Mutating a minibinder against the bacterial ribonuclease VapC

The target was the bacterial ribonuclease VapC.

Target sequence: MAELYLLDTNVLVHYVRKSPRGRAVEAKYGLLSTQIIPQICIVTAGELLSLALQWNWGPVMLSRLNDLLIRLVQVPLDYPRLIDAYAAIDSWSLSRGRRMGKNDAWIAAAAAVTGARLLTTDSDFDHLDEVFLKRDRV

Starting binder: GRARFRRLWKRLLDLLPEDDRRALEVFEEMAREAGDDEDLRPAAAFAAAIVMRVSKDPEVKRRAEEIRRRL

Modelled complex:
Amino acid sequence: MAELYLLDTNVLVHYVRKSPRGRAVEAKYGLLSTQIIPQICIVTAGELLSLALQWNWGPVMLSRLNDLLIRLVQVPLDYPRLIDAYAAIDSWSLSRGRRMGKNDAWIAAAAAVTGARLLTTDSDFDHLDEVFLKRDRV
Amino acid sequence: GRARFRRLWKRLLDLLPEDDRRALEVFEEMAREAGDDEDLRPAAAFAAAIVMRVSKDPEVKRRAEEIRRRL
Repeated sequence: MAELYLLDTNVLVHYVRKSPRGRAVEAKYGLLSTQIIPQICIVTAGELLSLALQWNWGPVMLSRLNDLLIRLVQVPLDYPRLIDAYAAIDSWSLSRGRRMGKNDAWIAAAAAVTGARLLTTDSDFDHLDEVFLKRDRV
Repeated sequence: GRARFRRLWKRLLDLLPEDDRRALEVFEEMAREAGDDEDLRPAAAFAAAIVMRVSKDPEVKRRAEEIRRRL
């Protein structure tokens, strides 16, 4: 059964680099062939482009990055209730002793309002699981 | 439990602002689902704030505030 996924920045990096982890994620989730097009928060596109510049990616890598981004749905920051979800997630996290990176809080908010399962490579979203969103650590 | 709370959270956000009386019913259910859970109670309190900010119905706002005080 097809499921809606939202991807964090590091998952995209693995896809562009065609890393072993990227291949494992594709084998498990079929993100490039799924009937429901995967999402990213628009801040993730900005993060990926910033990393590409910092890492001095050449034409081949930049082309792969662009090809990947145009295949995804970008959730804009004015998506209904996204700002409210951001404020709640950020404030709740702080009340639980977890200071989230601001881009991570926006990414979490996007997953929460769209109902997407968040795919992430790190533990920064662990405290949110089954409170505001579902997530798989890949 | 937590999975049901998460689903109610999503539904609350989907109903606002157009269906705020139904959203209030969902929020009431969220508050009950939170129970004594130390993580869910504050999350429910923040959901109440969303209802109070977004709803244009004074009675919905008042009821959400009343429930939040019990959290």

Every structure here was modelled, and each gain or loss in binding was a computed prediction that no experiment checked.

Round 1 made the mutation K10S in the binder's first helix, where Lys10 lay against the target's Val113, Thr114 and Gly115. Predicted affinity fell sharply, and the variant could not be placed reliably on the target. Serine was probably too short to cover this helix end as lysine's long chain had.

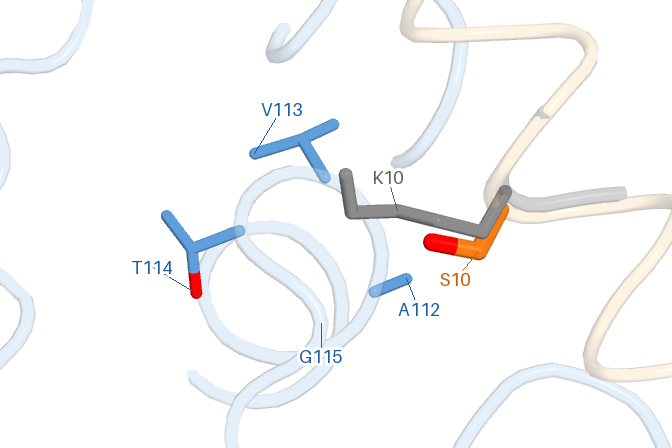
K10S beside the target's Val113, Thr114 and Gly115, with the old side chain gray, the new one orange and target residues blue. In every panel, a dashed line is a polar contact in that particular model; only those that persist from model to model count as bonds in the text.

Round 2 tried I50K in the third helix, replacing an isoleucine that rested on the target's Asp84. The variant badly underperformed in silico, with no dependable binding mode. Lysine might have paired with the aspartate, but the result suggested that compact nonpolar packing mattered more here.

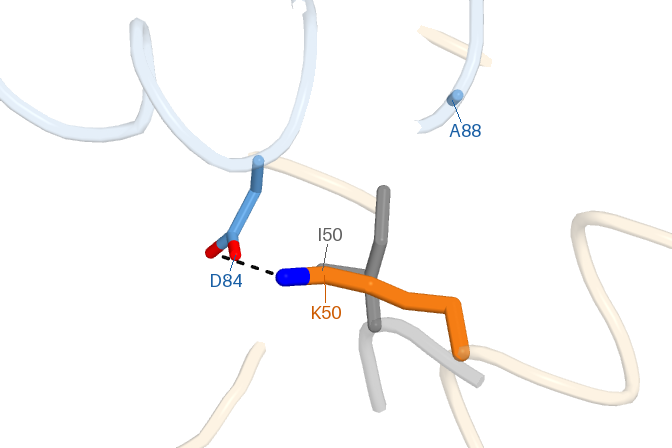
I50K with the target's Asp84 and Ala88.

Round 3 introduced F46E, also in the third helix, where Phe46 touched the target's Ala88, Ser91 and Trp92. Predicted affinity rose substantially, and this design became the current lead. Glu46 still packed against Ala88 and added a hydrogen bond to Ser91. A polar partner apparently suited that serine's hydroxyl better than a bulky ring did.

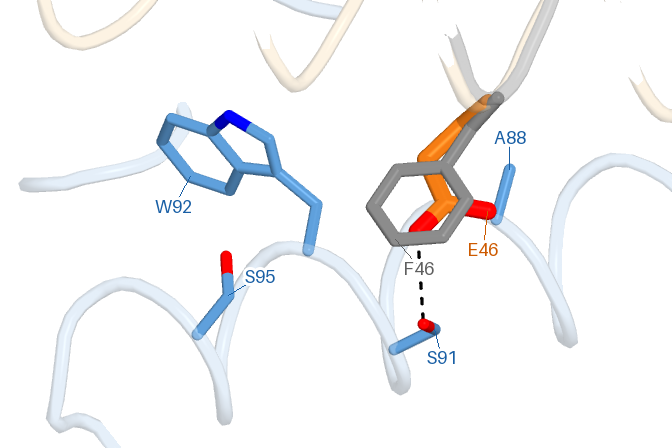
F46E with the target's Ala88, Ser91, Trp92 and Ser95.

Round 4 combined R6Q, L13Y and L16K. Arg6 ran along the target from Glu130 to Lys134, forming a salt bridge with the former but sitting near the latter's positive charge. Leu13 touched the target's Arg81, and Leu16, in a loop, had a backbone hydrogen bond to it. The set was computed to be strongly unfavorable. Gln6 lost the salt bridge and the Lys134 contact, Tyr13 spread onto Ala85, Ala112 and Val113, and Lys16 held no lasting contact. Lysine may have been repelled by Arg81, though no mutation could be blamed individually.

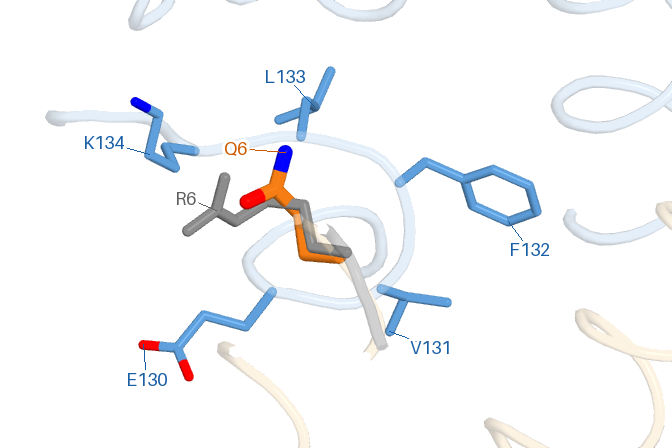
R6Q with the target's Glu130 through Lys134.

Round 5 brought together R6H, P42A and R53H. Arg6 lay along the same stretch, Pro42 grazed the target's Trp92, Ser95 and Arg96, and Arg53 formed a salt bridge with Asp84 while close to the positive Arg81. Predicted affinity increased, and all three mutations joined the current lead. His6 still spanned Glu130 to Lys134, while Ala42 and His53 made only light contact. Elsewhere, the binder's Trp9 shifted from Ala88 to Ala85 and hydrogen-bonded to the Phe132 backbone, Leu13 moved from Arg81 to Val113, and Lys10 left Val113. Relieving charge repulsion may have outweighed the lost salt bridges.

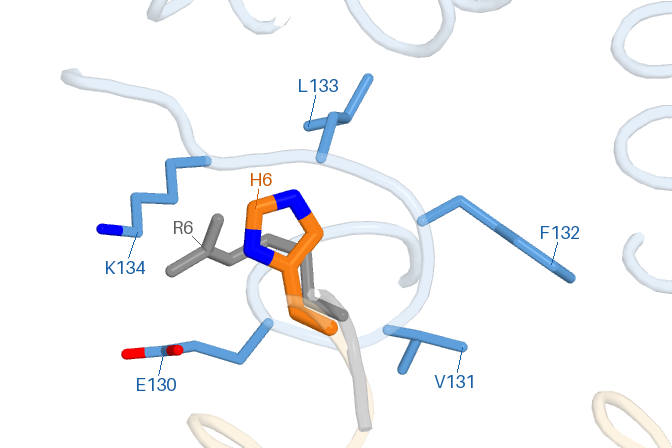
R6H with the target's Glu130 through Lys134.

Round 6 tested A3S, L16F and E46R. Ala3 brushed the target's Glu130, Leu16 bonded to Arg81 through its backbone, and Glu46 met Ala88, Ser91 and Trp92. Predicted affinity decreased steeply. Ser3 and Arg46 kept their predecessors' contacts, but Phe16 lost the hydrogen bond. That loss could have been responsible, as could reversing a charge near the target helix that carries Arg96.

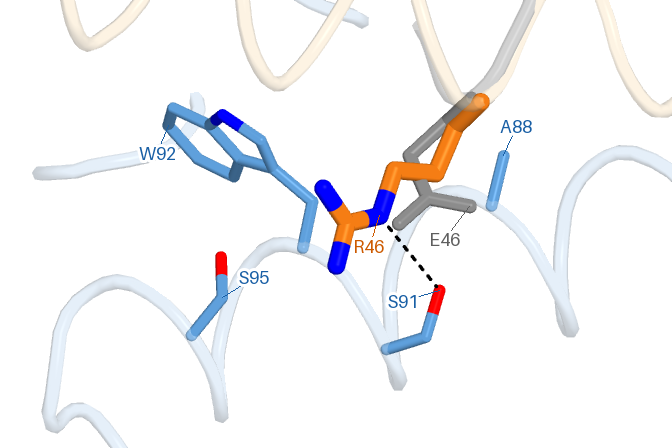
E46R with the target's Ala88, Ser91, Trp92 and Ser95.

Round 7 applied R2Y, K10A and E38D. Arg2 rested on the target's Glu130, Lys10 on Gly115, and Glu38 only skimmed Arg96. This variant fell far behind the current lead in silico and yielded no trustworthy complex. Shortening Lys10 echoed round 1, although the other mutations could also have contributed.

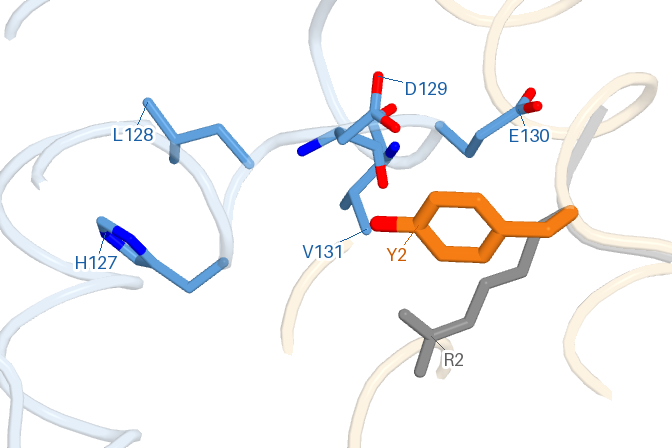
R2Y, overlaid on the earlier pose, with the target's His127 through Val131.

Round 8 made W9Y alone. Trp9 packed against the target's Ala85 and Phe132 and hydrogen-bonded to the Phe132 backbone. Predicted affinity dropped heavily, and the binder's placement became uncertain. Tyrosine can donate a hydrogen bond too, but its hydroxyl probably could not match the position of tryptophan's ring NH.

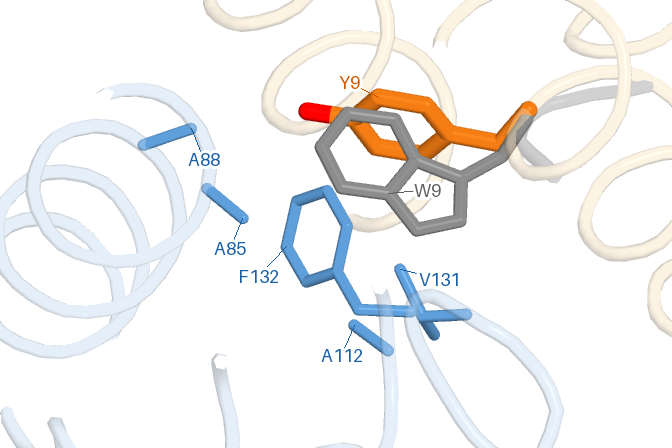
W9Y, overlaid on the earlier pose, with the target's Ala85, Ala88 and Phe132.

Round 9 replaced the same tryptophan, with its Ala85 and Phe132 contacts, through W9F. The mutation was computed to be unfavorable, though less so than tyrosine. Phe9 stayed on Phe132 but lost Ala85 and the hydrogen bond. A plain ring seemed to do part of the job without forcing a hydroxyl into a largely nonpolar site.

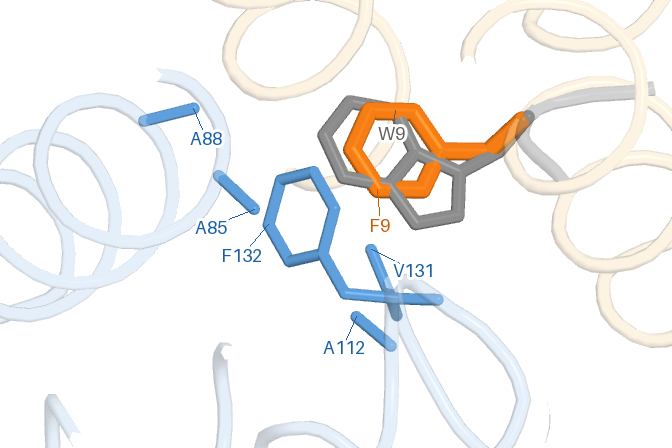
W9F with the target's Ala85, Ala88 and Phe132.

Round 10 tried H53R, restoring the original residue where His53 only lightly touched the target's Asp84. Predicted affinity fell. Arg53 regained its salt bridge with Asp84, but also its closeness to Arg81. This single reversion supported His53 as a useful part of round 5, and suggested that the repulsion cost more than the salt bridge returned.

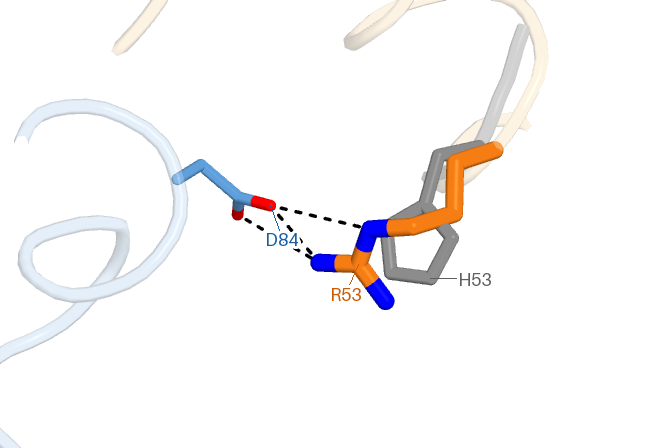
H53R with the target's Asp84.

Round 11 grouped L16D, E38Y and A42G. Leu16 had its backbone bond to the target's Arg81, Glu38 grazed Arg96, and Ala42 lightly met Trp92, Ser95 and Arg96. The variant underperformed in silico by a wide margin. Tyr38 gained packing and a backbone hydrogen bond with Arg96, but Asp16 lost the Arg81 bond, and the binder's Val54 left Arg81 too. That loosened grip was a possible cause, as was glycine's tendency to destabilize helices.

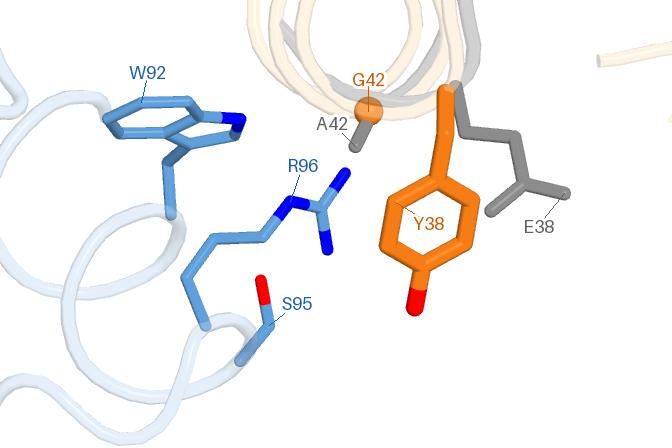
A42G and E38Y with the target's Trp92, Ser95 and Arg96.

Round 12 used W9L to swap out the indole lying on the target's Ala85 and Phe132. A large decrease in predicted affinity followed, with no convincing docked arrangement. Hydrophobicity alone appeared insufficient, since leucine offered neither a broad flat ring nor a hydrogen bond donor.

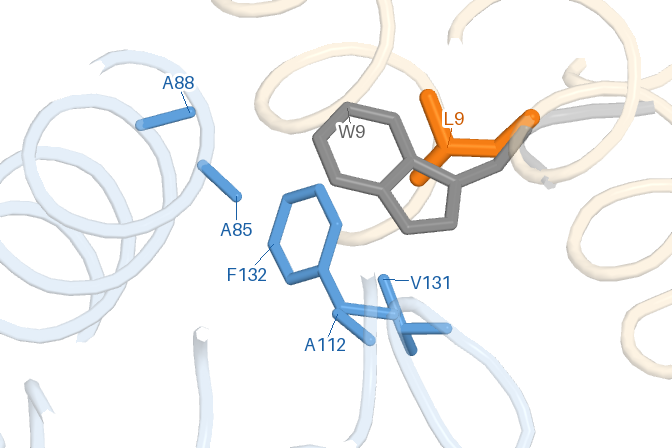
W9L, overlaid on the earlier pose, with the target's Ala85, Ala88 and Phe132.

Round 13 made D39F in the third helix. Asp39 formed a salt bridge with the target's Arg96 and a backbone hydrogen bond with Trp92. The change was computed to be highly unfavorable, and the complex could not be modelled with confidence. Phenylalanine presumably added bulk while depriving Arg96 of its charged partner.

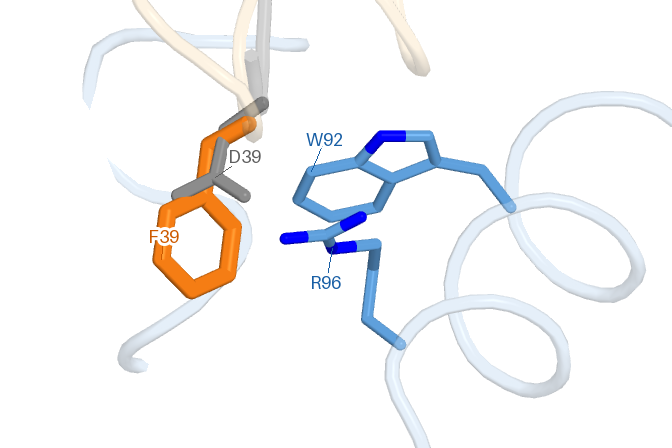
D39F with the target's Trp92 and Arg96.

Round 14 joined L16M, D39L and V54Y. Leu16 and Val54 both contacted the target's Arg81, while Asp39 engaged Trp92 and Arg96. Predicted affinity fell a long way, and no reliable placement emerged. Removing the acid at position 39 fitted round 13, but the mutations around Arg81 were not tested separately.

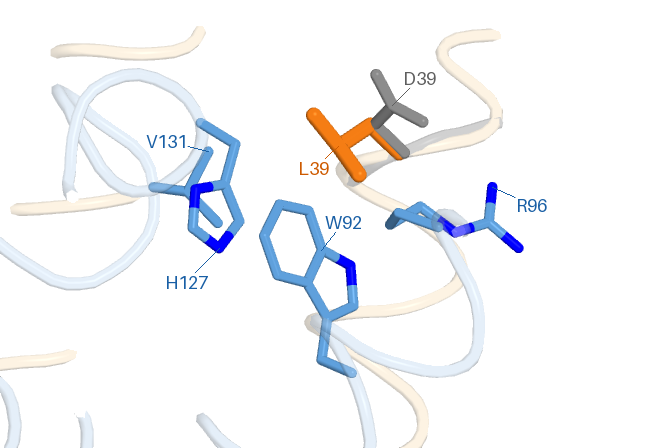
D39L, overlaid on the earlier pose, with the target's Trp92 and Arg96.

Round 15 tested P17Q, L40I and A42E. Pro17, in the loop, brushed the target's Arg81, Leu40 packed against Val131, and Ala42 skimmed Trp92, Ser95 and Arg96. The design underperformed the current lead in silico. Gln17 hydrogen-bonded to Arg81, Glu42 did so to Ser95, and Ile40 stayed on Val131, while Val54 lost Arg81. These contacts did not readily explain the decline, though exposed hydrogen bonds often add little because water competes for them.

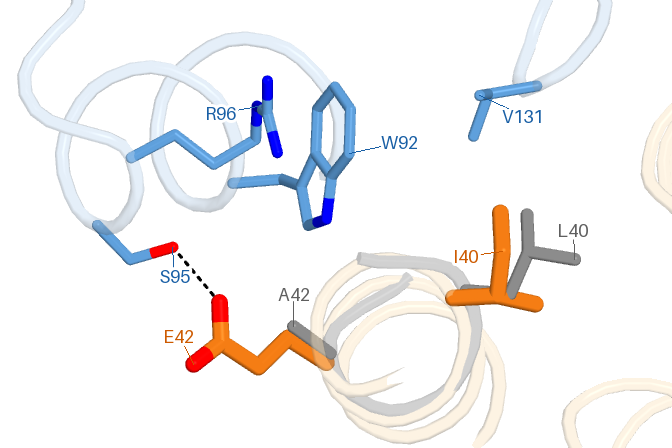
A42E and L40I with the target's Trp92, Ser95, Arg96 and Val131.

Round 16 combined L13P, E38I and E46D. Leu13 sat on the target's Val113, Glu38 grazed Arg96, and Glu46 bonded to Ser91 while touching Ala88 and Trp92. Predicted affinity decreased greatly, leaving the binding mode unresolved. Proline may have disrupted the first helix, and aspartate may have been too short for Ser91, but neither effect was isolated.

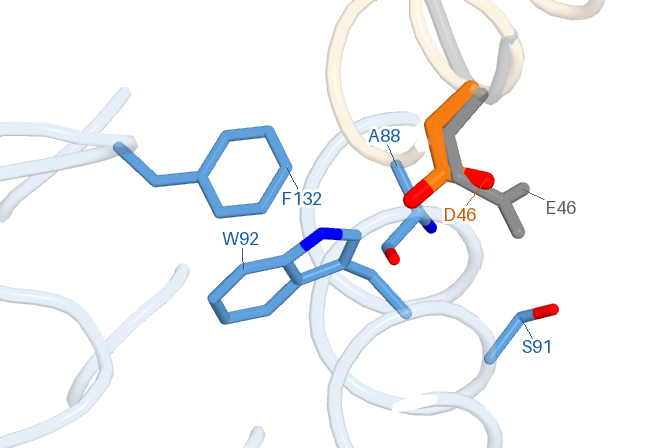
E46D, overlaid on the earlier pose, with the target's Ala88, Ser91 and Trp92.

Round 17 introduced H6N, K10E and V54L. His6 covered the target's Glu130 to Lys134, Lys10 touched Gly115, and Val54 rested on Arg81. The combination was computed to be very unfavorable and gave no credible complex. One possible cause was Glu10, since the carbonyls at a helix's C-terminal end generally prefer a positive neighbor.

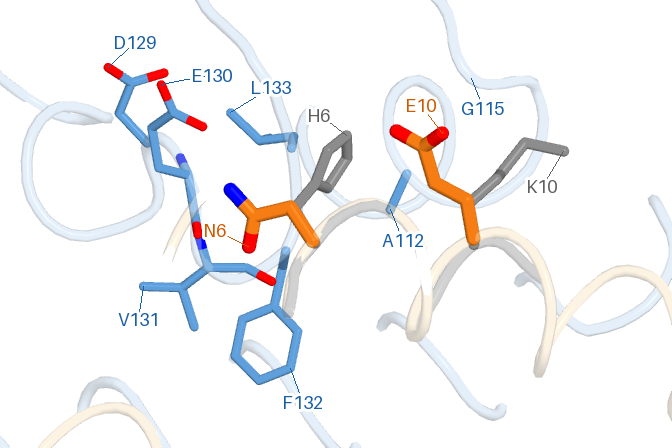
H6N and K10E, overlaid on the earlier pose, with the target's Gly115 and Asp129 through Leu133.

The best design overall was the one from round 5, carrying R6H, P42A, F46E and R53H. It far outperformed the starting binder in silico and had a confidently modelled interface.

Final binder: GRARFHRLWKRLLDLLPEDDRRALEVFEEMAREAGDDEDLRAAAAEAAAIVMHVSKDPEVKRRAEEIRRRL

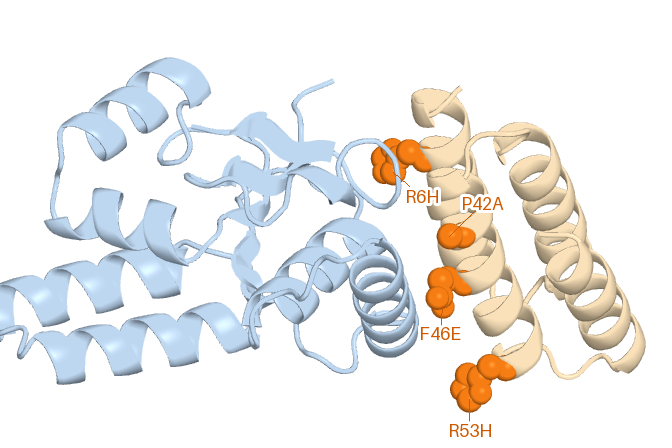
The whole final complex, with the target pale blue, the binder pale orange and side chains that differ from the start as orange spheres.

On the binder's first helix, the predictions favored tryptophan at position 9, large enough to span the target's Ala85 and Phe132 and able to bond to its backbone. They also favored a long, positive lysine at 10 beside Gly115. Histidine at 6, along Glu130 to Lys134, belonged to the best design but was never tested alone. Every variant that replaced Leu16, whose backbone held Arg81, did much worse in silico, though always alongside other mutations.

On the third helix, the predictions favored aspartate at 39 for the target's Arg96, glutamate at 46 for Ser91, nonpolar isoleucine at 50 against Asp84, and histidine over arginine at 53. Leu40, Ala43 and Val54 supplied further packing on Val131, Trp92 and Arg81, respectively. The modelling argued against shrinking Trp9 or Lys10, making position 39 hydrophobic, and adding positive charge at 50 or 53, even where a salt bridge looked available.